Researcher: The target is RelE, the mRNA-degrading endonuclease of a Roseimicrobium RelBE toxin-antitoxin system.

Target sequence: MHEKSAASYVLEICRSRGRQFSLRDIVSRIHELHPELTEEFPSVWGDLVRRKKVRVCYTGDTLLYEVVMTSHGHHPHHKQH

Starting nanobody, numbered sequentially: QVQLVESGGGLVQPGRSLRLSCAASGYSIGGYLVAWYRQAPGKQRELVASILGNDYIMYADSVKGRFTISRDNGKNTVYLQMNSLKPEDTAVYYCNVVDLGYWGQGTQVTVSS

In silico complex, binder last:
């Protein structure tokens, strides 16, 4: 089992989608590129949210997320436009 | 405050069916990834099924063809239809709104002769 690797891979996909992304887009990318991760994805995603690696930045008809940037390479004021 | 209430568990004989419900209150869950998990005594919690919107449905291999996840957004509820139940399906079943990290209290399913 590659749980740590799965979370890192999911984050890499998230970062590739720009500033904001939907979970549907991420799930679609995982299904296309790494279908072997499909079964464990909900657990991995829940862990990423719990560990505050991703967060909700828009709540409408669908949720939009952003990757939480916590490195010492501090970003300007607003990350969640 | 969001609450999730699971219901529909019980004691049944092998080969029978149960339908679990996960009713949400305080927040609309229709656009969210919702998952059913189960945990048997002495075992790790495992994913059973998940649904995102009405479009994307995933099942654990152990339940494919026997379990069906669905949702009724008008009732703010997600269902798990469990057919052809086996003793191995005995567990506490939990509903989880994955995006928000909300969990229900669980409902016991016991499959026993």
């Amino acid at each position: 089992m590659h749980e740590k690797s799965a979370a890192s891979y999911v984050l890499e996909i998230c970062r590739s989608r720009g500033r904001q992304f939907s979970l549907r887009d991420i799930v679609s990318r995982i299904h296309e590129l790494h279908p072997e991760l499909t079964e464990e994805f909900p657990s991995v995603w829940g862990d990423l949210v719990r560990r505050k690696k991703v967060r909700v930045c828009y709540t409408g008809d669908t949720l939009l997320y952003e990757v939480v940037m916590t490195s010492h390479g501090h970003h300007p004021h607003h990350k969640q436009h | 405050q969001v609450q999730l209430v699971e219901s529909g568990g019980g004691l049944v004989q092998p080969g029978r069916s149960l339908r679990l419900s996960c009713a949400a209150s305080g927040y609309s869950i229709g656009g969210y990834l919702v998952a059913w998990y189960r945990q048997a005594p002495g075992k790790q919690r495992e994913l059973v099924a998940s649904i995102l919107g009405n479009d994307y449905i995933m099942y654990a291999d152990s339940v494919k063809g026997r379990f069906t996840i669905s949702r009724d957004n008008g009732k703010n509820t997600v269902y798990l239809q469990m057919n052809s139940l086996k003793p191995e399906d005995t567990a506490v079943y939990y509903c989880n709104v994955v995006d928000l990290g909300y969990w229900g209290q669980g409902t016991q399913v016991t499959v026993s002769s």

Modeller: All structures and binding effects here are computed predictions, not laboratory measurements.

Researcher: The first round makes Gly30Ser and Asp99Glu in the binder. Is that a gain or a loss for binding?

Modeller: A predicted gain, and both edits carry into the working design. In CDR3, Asp99 lies against target Leu63 and Tyr65, hydrogen-bonding to the latter. Glu99 keeps that bond, adds one to target Trp45, and packs against Trp45 and Val49, probably thanks to its extra methylene. The backbone of binder Val98 also gains a hydrogen bond to target Arg50. Position 30 in CDR1 has no lasting contact either way, though its contribution cannot be separated.

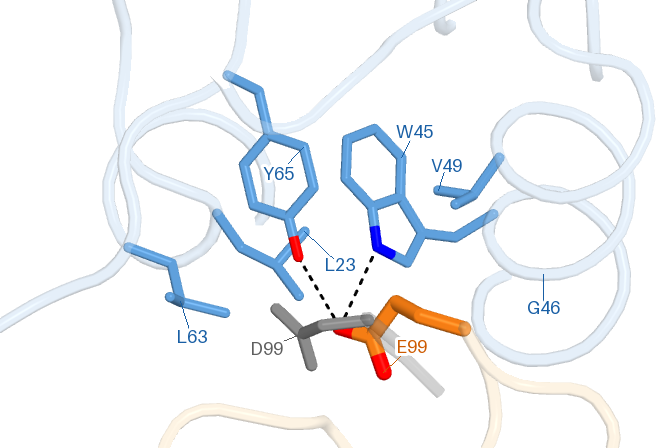
Asp99Glu near target Trp45, Val49 and Tyr65, with the old side chain gray, the new one orange and target residues blue. Only one of the repeated predictions is pictured each time, with dashes for its possible hydrogen bonds; the text counts only contacts that most of the models share.

Researcher: Do Tyr32Gln, Ser50Lys and Tyr56Phe compromise binding relative to the working design?

Modeller: Yes, severely, according to the prediction. In the working design, CDR1's Tyr32 rests on target Leu63, while in CDR2, Ser50 grazes target Pro42 and Tyr56 meets target Val27. The variant has no reliable placement, so its contacts are unknown. A long, charged lysine may fit poorly beside that proline.

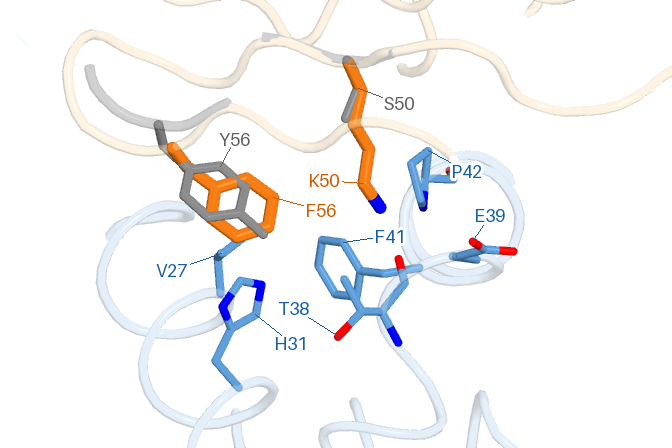
Tyr56Phe and Ser50Lys near target Val27, Thr38 and Pro42, with the variant laid onto the earlier pose.

Researcher: With Gly31Phe, Met58Arg and Glu99Val, would the complex be more or less stable?

Modeller: Much less stable in the model, with no dependable binding arrangement. The edits put a ring where CDR1's Gly31 skims target Leu63, and a charge where CDR2's Met58 packs against target Thr38 and Glu39. Valine's side chain also cannot replace Glu99's hydrogen bonds, a plausible cost.

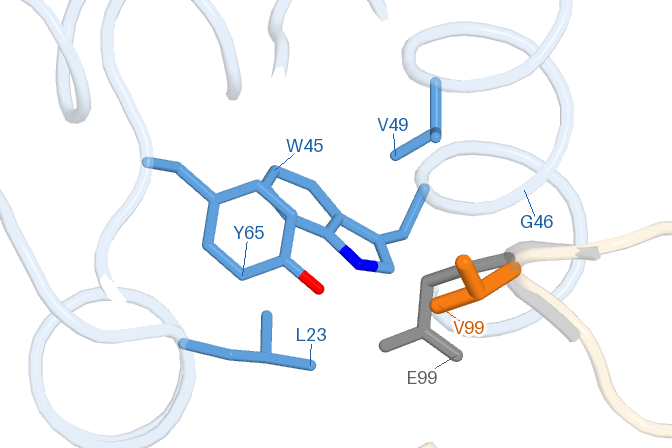
Glu99Val near target Trp45, Val49 and Tyr65, with the variant laid onto the earlier pose.

Researcher: Are Tyr32Leu, Leu100Asn and Gly101Asp a gain or a loss?

Modeller: A large predicted loss, leaving the binder's placement uncertain. Tyr32 gives up the ring that sits on target Leu63. In CDR3, Leu100 has no consistent contact and Gly101 only brushes target Arg50. An aspartate might seem a natural partner for that arginine, but no such pairing is established.

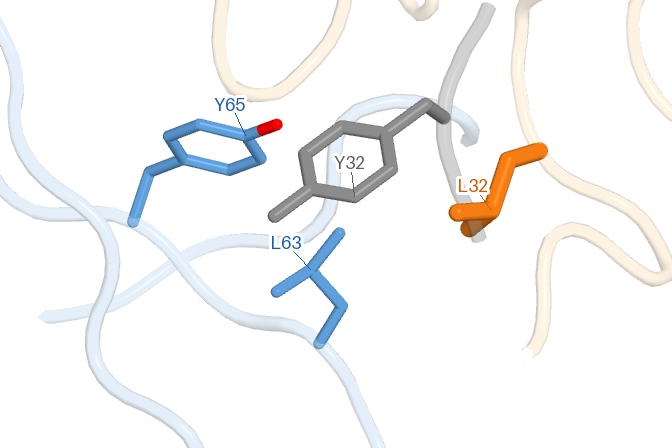
Tyr32Leu beside target Leu63 and Tyr65.

Researcher: Does pairing Tyr32Asp with Tyr56Phe compromise binding?

Modeller: Yes, it is predicted to do so heavily, and no trustworthy pose emerges. Aspartate is an unlikely partner for Tyr32's nonpolar neighbour, target Leu63. Phenylalanine keeps the ring that meets target Val27 but drops the hydroxyl. Either edit could be responsible.

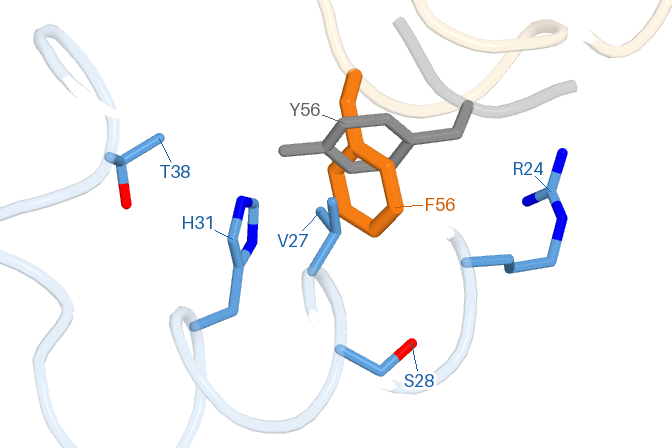
Tyr56Phe near target Arg24, Val27 and Ser28.

Researcher: Would Tyr32Phe, Asp55Tyr and Glu99Val make the complex more or less stable?

Modeller: Far less stable, as modelled, without a settled pose. Asp55 in CDR2 forms a salt bridge with target Arg24, and Glu99 hydrogen-bonds to target Trp45 and Tyr65. Removing both carboxylates may strip away polar anchors, while position 32 also loses its hydroxyl.

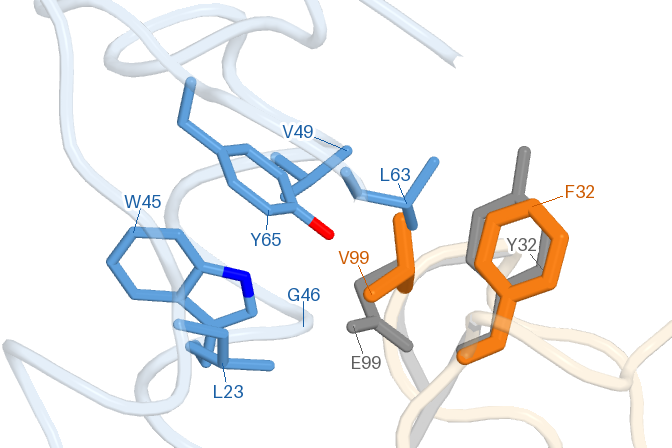
Glu99Val and Tyr32Phe near target Trp45, Leu63 and Tyr65.

Researcher: What about Leu33Met, Ser50Gly and Asp55Ser: gain or loss?

Modeller: A predicted loss, though a milder one. In CDR1, Met33 keeps Leu33's contacts with target Phe41 and Pro42 and adds Leu23. However, Gly50 loses the light touch on Pro42, and Ser55 only grazes target Arg24, with no salt bridge. Binder Glu99 also loses its bond to target Trp45. The extra packing apparently fails to cover these losses.

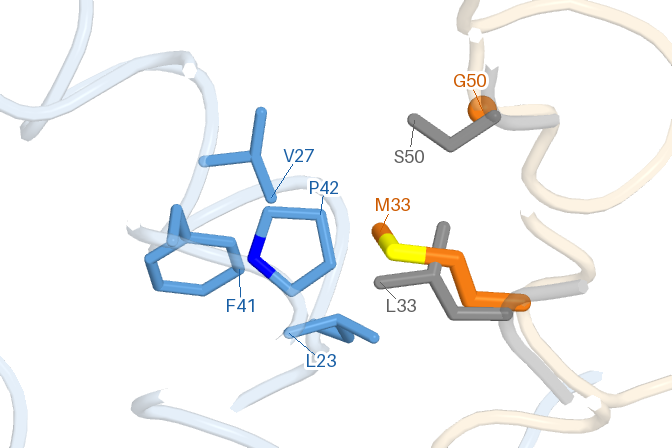
Leu33Met and Ser50Gly near target Leu23, Phe41 and Pro42.

Researcher: Do Tyr32Phe and Leu100Phe compromise binding?

Modeller: Yes, the computed loss is large. Phe32 still sits on target Leu63, Phe100 finds a new contact with target Val56, and binder Glu99 gains packing against target Tyr65. Meanwhile, the binder's framework Leu47 comes away from target Glu39 and Pro42. I infer that holding that helical patch may matter more than the additions.

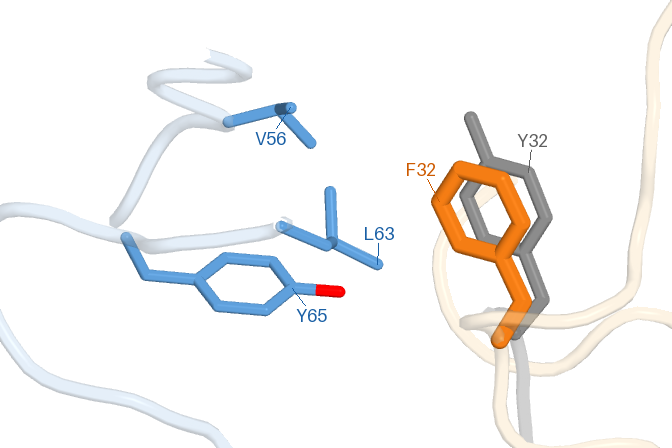
Tyr32Phe near target Val56, Leu63 and Tyr65.

Researcher: If Tyr56Lys and Gly101Ser went in, would the complex be more or less stable?

Modeller: It is expected to be much less stable, and the binder cannot be placed with confidence. Lysine replaces the ring against target Val27 with a flexible, charged chain. Serine restricts the backbone where Gly101 brushes target Arg50. Either could unsettle the fit.

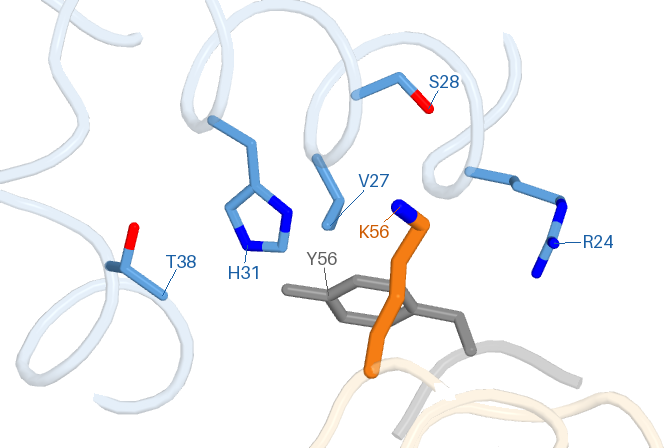
Tyr56Lys near target Arg24, Val27 and Ser28.

Researcher: Are Tyr32Val, Leu33Trp and Val98Leu a gain or a loss?

Modeller: A heavy predicted loss, with no reliable pose. Leu33 and CDR3's Val98 both press on target Pro42, with Leu33 also meeting target Phe41. Enlarging both may crowd that patch, while valine shortens position 32's reach toward target Leu63.

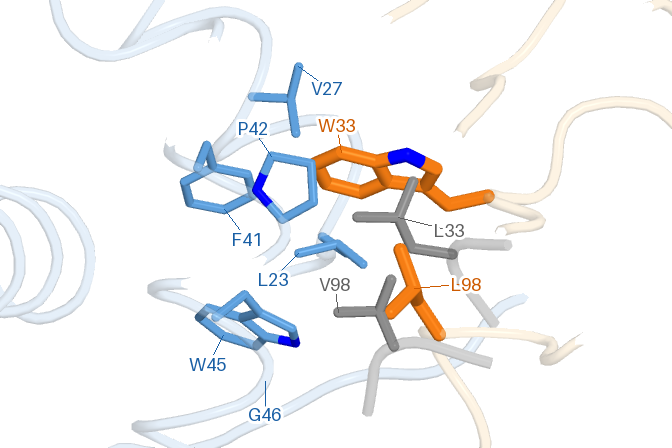
Leu33Trp and Val98Leu near target Phe41, Pro42 and Trp45.

Researcher: Do Gly31Asn, Leu52Gly and Asn54Leu compromise binding?

Modeller: No, they are a predicted improvement, and all join the working design. Where Gly31 only skims target Leu63, Asn31 packs against Thr62 and Leu63 and hydrogen-bonds to the backbone of target Gly60 and Asp61. An amide suits such exposed loop backbone. In CDR2, Gly52 gives up Leu52's contact with target Leu23, but binder Tyr56 picks it up, and position 54 goes from no steady contact to brushing Asp61. Binder Glu99 gains packing on target Tyr65, while Val98 loses its backbone bond to target Arg50. Asn31 looks helpful, but is not isolated.

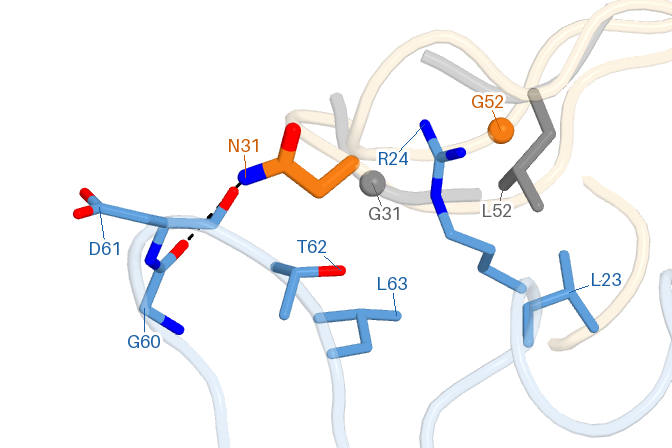
Gly31Asn and Leu52Gly near target Leu23, Gly60, Asp61, Thr62 and Leu63.

Researcher: With Ala35Pro, Ser50Tyr and Leu54Arg, is the complex more or less stable?

Modeller: Far less stable in the prediction. Ala35, in CDR1, and Ser50 only graze target Pro42. Both replacements pack against it, and Tyr50 also contacts target Thr38 and hydrogen-bonds to its backbone. But Arg54 loses touch with target Asp61 despite the opposite charge. Binder Asn31 loses its Gly60 bond and Thr62 contact, and Tyr56 leaves target Leu23. Filling space at the helix may pull the binder off the loop.

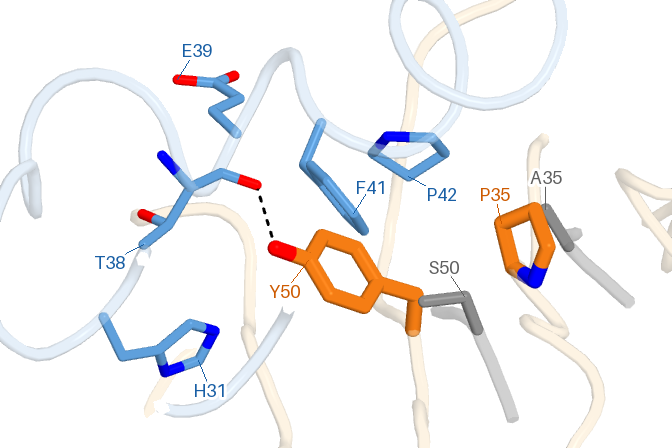
Ser50Tyr and Ala35Pro near target Thr38 and Pro42.

Researcher: Are Tyr56Phe, Val98Ile and Glu99Gly a gain or a loss?

Modeller: A large computed loss, with the pose unresolved. Glycine removes the side chain that bonds to target Trp45 and Tyr65 and packs on Val49, a likely cost. The other edits add bulk where Val98 meets target Pro42 and Trp45, and take the hydroxyl from the ring against target Leu23 and Val27.

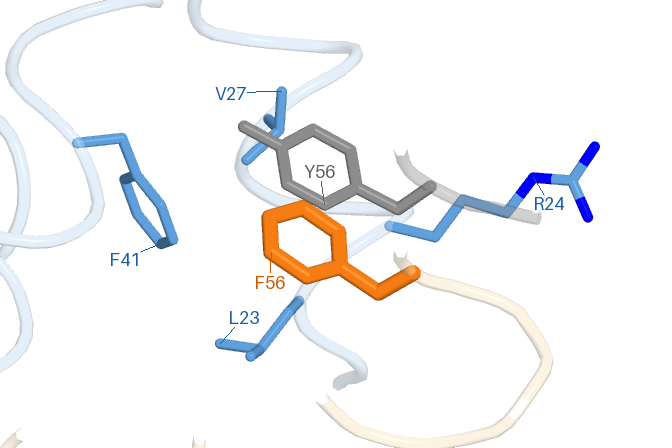
Tyr56Phe near target Leu23, Arg24 and Val27.

Researcher: Do Ser30His and Gly53Arg compromise binding?

Modeller: Yes, the model predicts a steep drop and gives no credible placement. Ser30 now lightly touches target Leu63, and CDR2's Gly53 skims target Thr62. There may be too little room beside that loop for larger side chains.

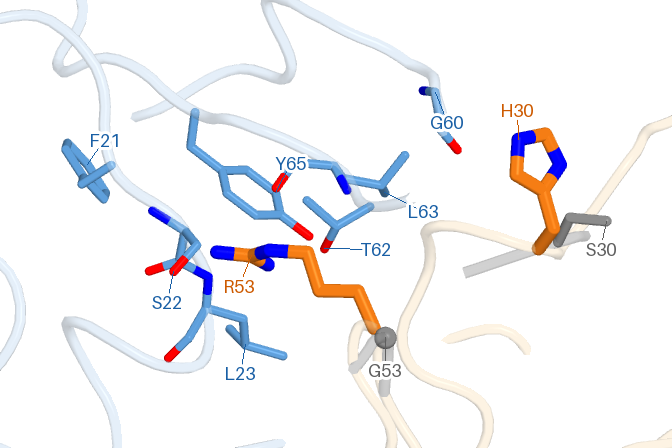
Gly53Arg and Ser30His near target Thr62 and Leu63, with the variant laid onto the earlier pose.

Researcher: Would Ile29Leu, Val34Ile and Met58Phe make the complex more or less stable?

Modeller: More stable, by prediction, so all are carried forward. Positions 29 and 34 in CDR1 have no steady target contact before or after. Phe58 keeps Met58's contact with target Thr38 but loses Glu39. Binder Leu54 now packs on target Asp61, and their backbones hydrogen-bond. Binder Asn31 trades its loop hydrogen bonds and Thr62 contact for packing on target Thr59. The edits may reseat the CDRs, but their own contacts do not explain the gain.

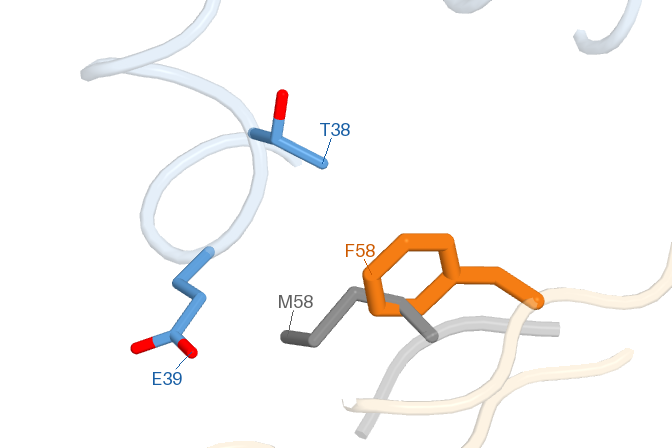
Met58Phe beside target Thr38 and Glu39.

Researcher: Are Tyr32Leu and Gly101Gln a gain or a loss?

Modeller: A large predicted loss. Leu32 packs on target Leu63, which Tyr32 now only grazes. Gln101 goes beyond glycine's light touch, hydrogen-bonding to target Arg50 and packing on Gly46 and Val49. Yet the pose shifts. Binder Phe58 gains target Glu39, but Leu54 loses its backbone bond to target Asp61, and Asp55 loses its hydrogen bond and packing with target Thr62. The new contacts seem to come at the expense of CDR2's hold on the loop.

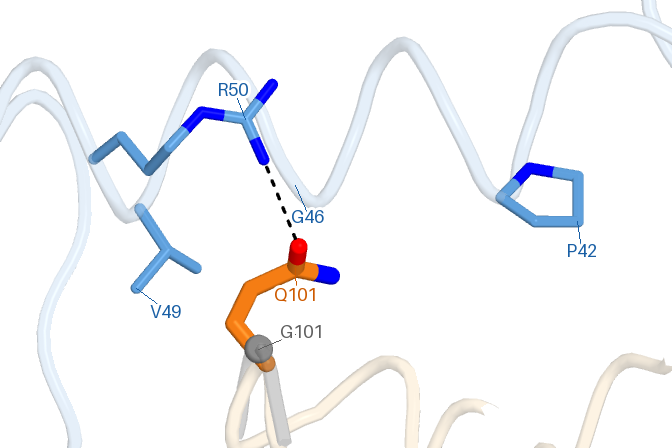
Gly101Gln near target Gly46, Val49 and Arg50, with the old binder laid onto the new pose.

Researcher: Which design is best overall?

Modeller: The working design with Ile29Leu, Gly30Ser, Gly31Asn, Val34Ile, Leu52Gly, Asn54Leu, Met58Phe and Asp99Glu. It is predicted to bind far better than the start, with a confidently modelled interface.

Its sequence is: QVQLVESGGGLVQPGRSLRLSCAASGYSLSNYLIAWYRQAPGKQRELVASIGGLDYIFYADSVKGRFTISRDNGKNTVYLQMNSLKPEDTAVYYCNVVELGYWGQGTQVTVSS

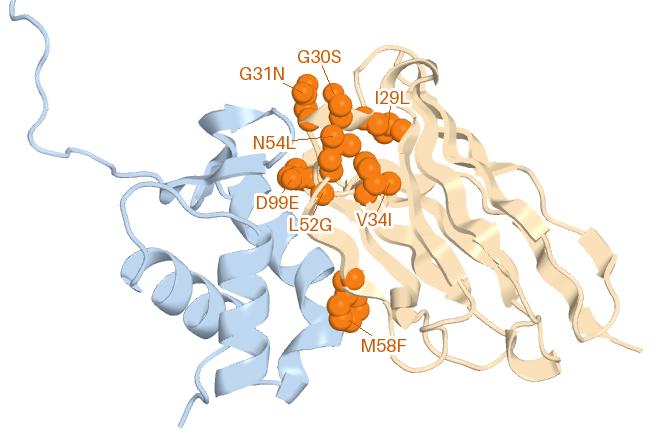
The whole final complex, with the target pale blue, the binder pale orange and side chains that differ from the start as orange spheres.

Researcher: What does this target want from a binder?

Modeller: The predictions favor moderately sized nonpolar side chains around target Pro42, supplied by binder Leu33, Leu47 and Val98. They favor rings alongside, with Tyr56 on target Leu23, Arg24 and Val27, and Phe58 on Thr38. Position 99 suits a long hydrogen-bond acceptor, with glutamate reaching target Tyr65 and Val49, while Val98's backbone bonds to target Arg50. Around the target's loop, binder Asn31 meets Thr59, Leu54 packs and pairs backbones with Asp61, and Asp55 hydrogen-bonds to Thr62.

They disfavor replacing binder Tyr32, Tyr56 or Gly101, removing the carboxylates at 55 and 99, and adding bulk at 50 or 53. Those edits always came with others, so each warning is tentative. Above all, the predictions favor holding the target's helices and loop together, and disfavor new contacts that loosen either.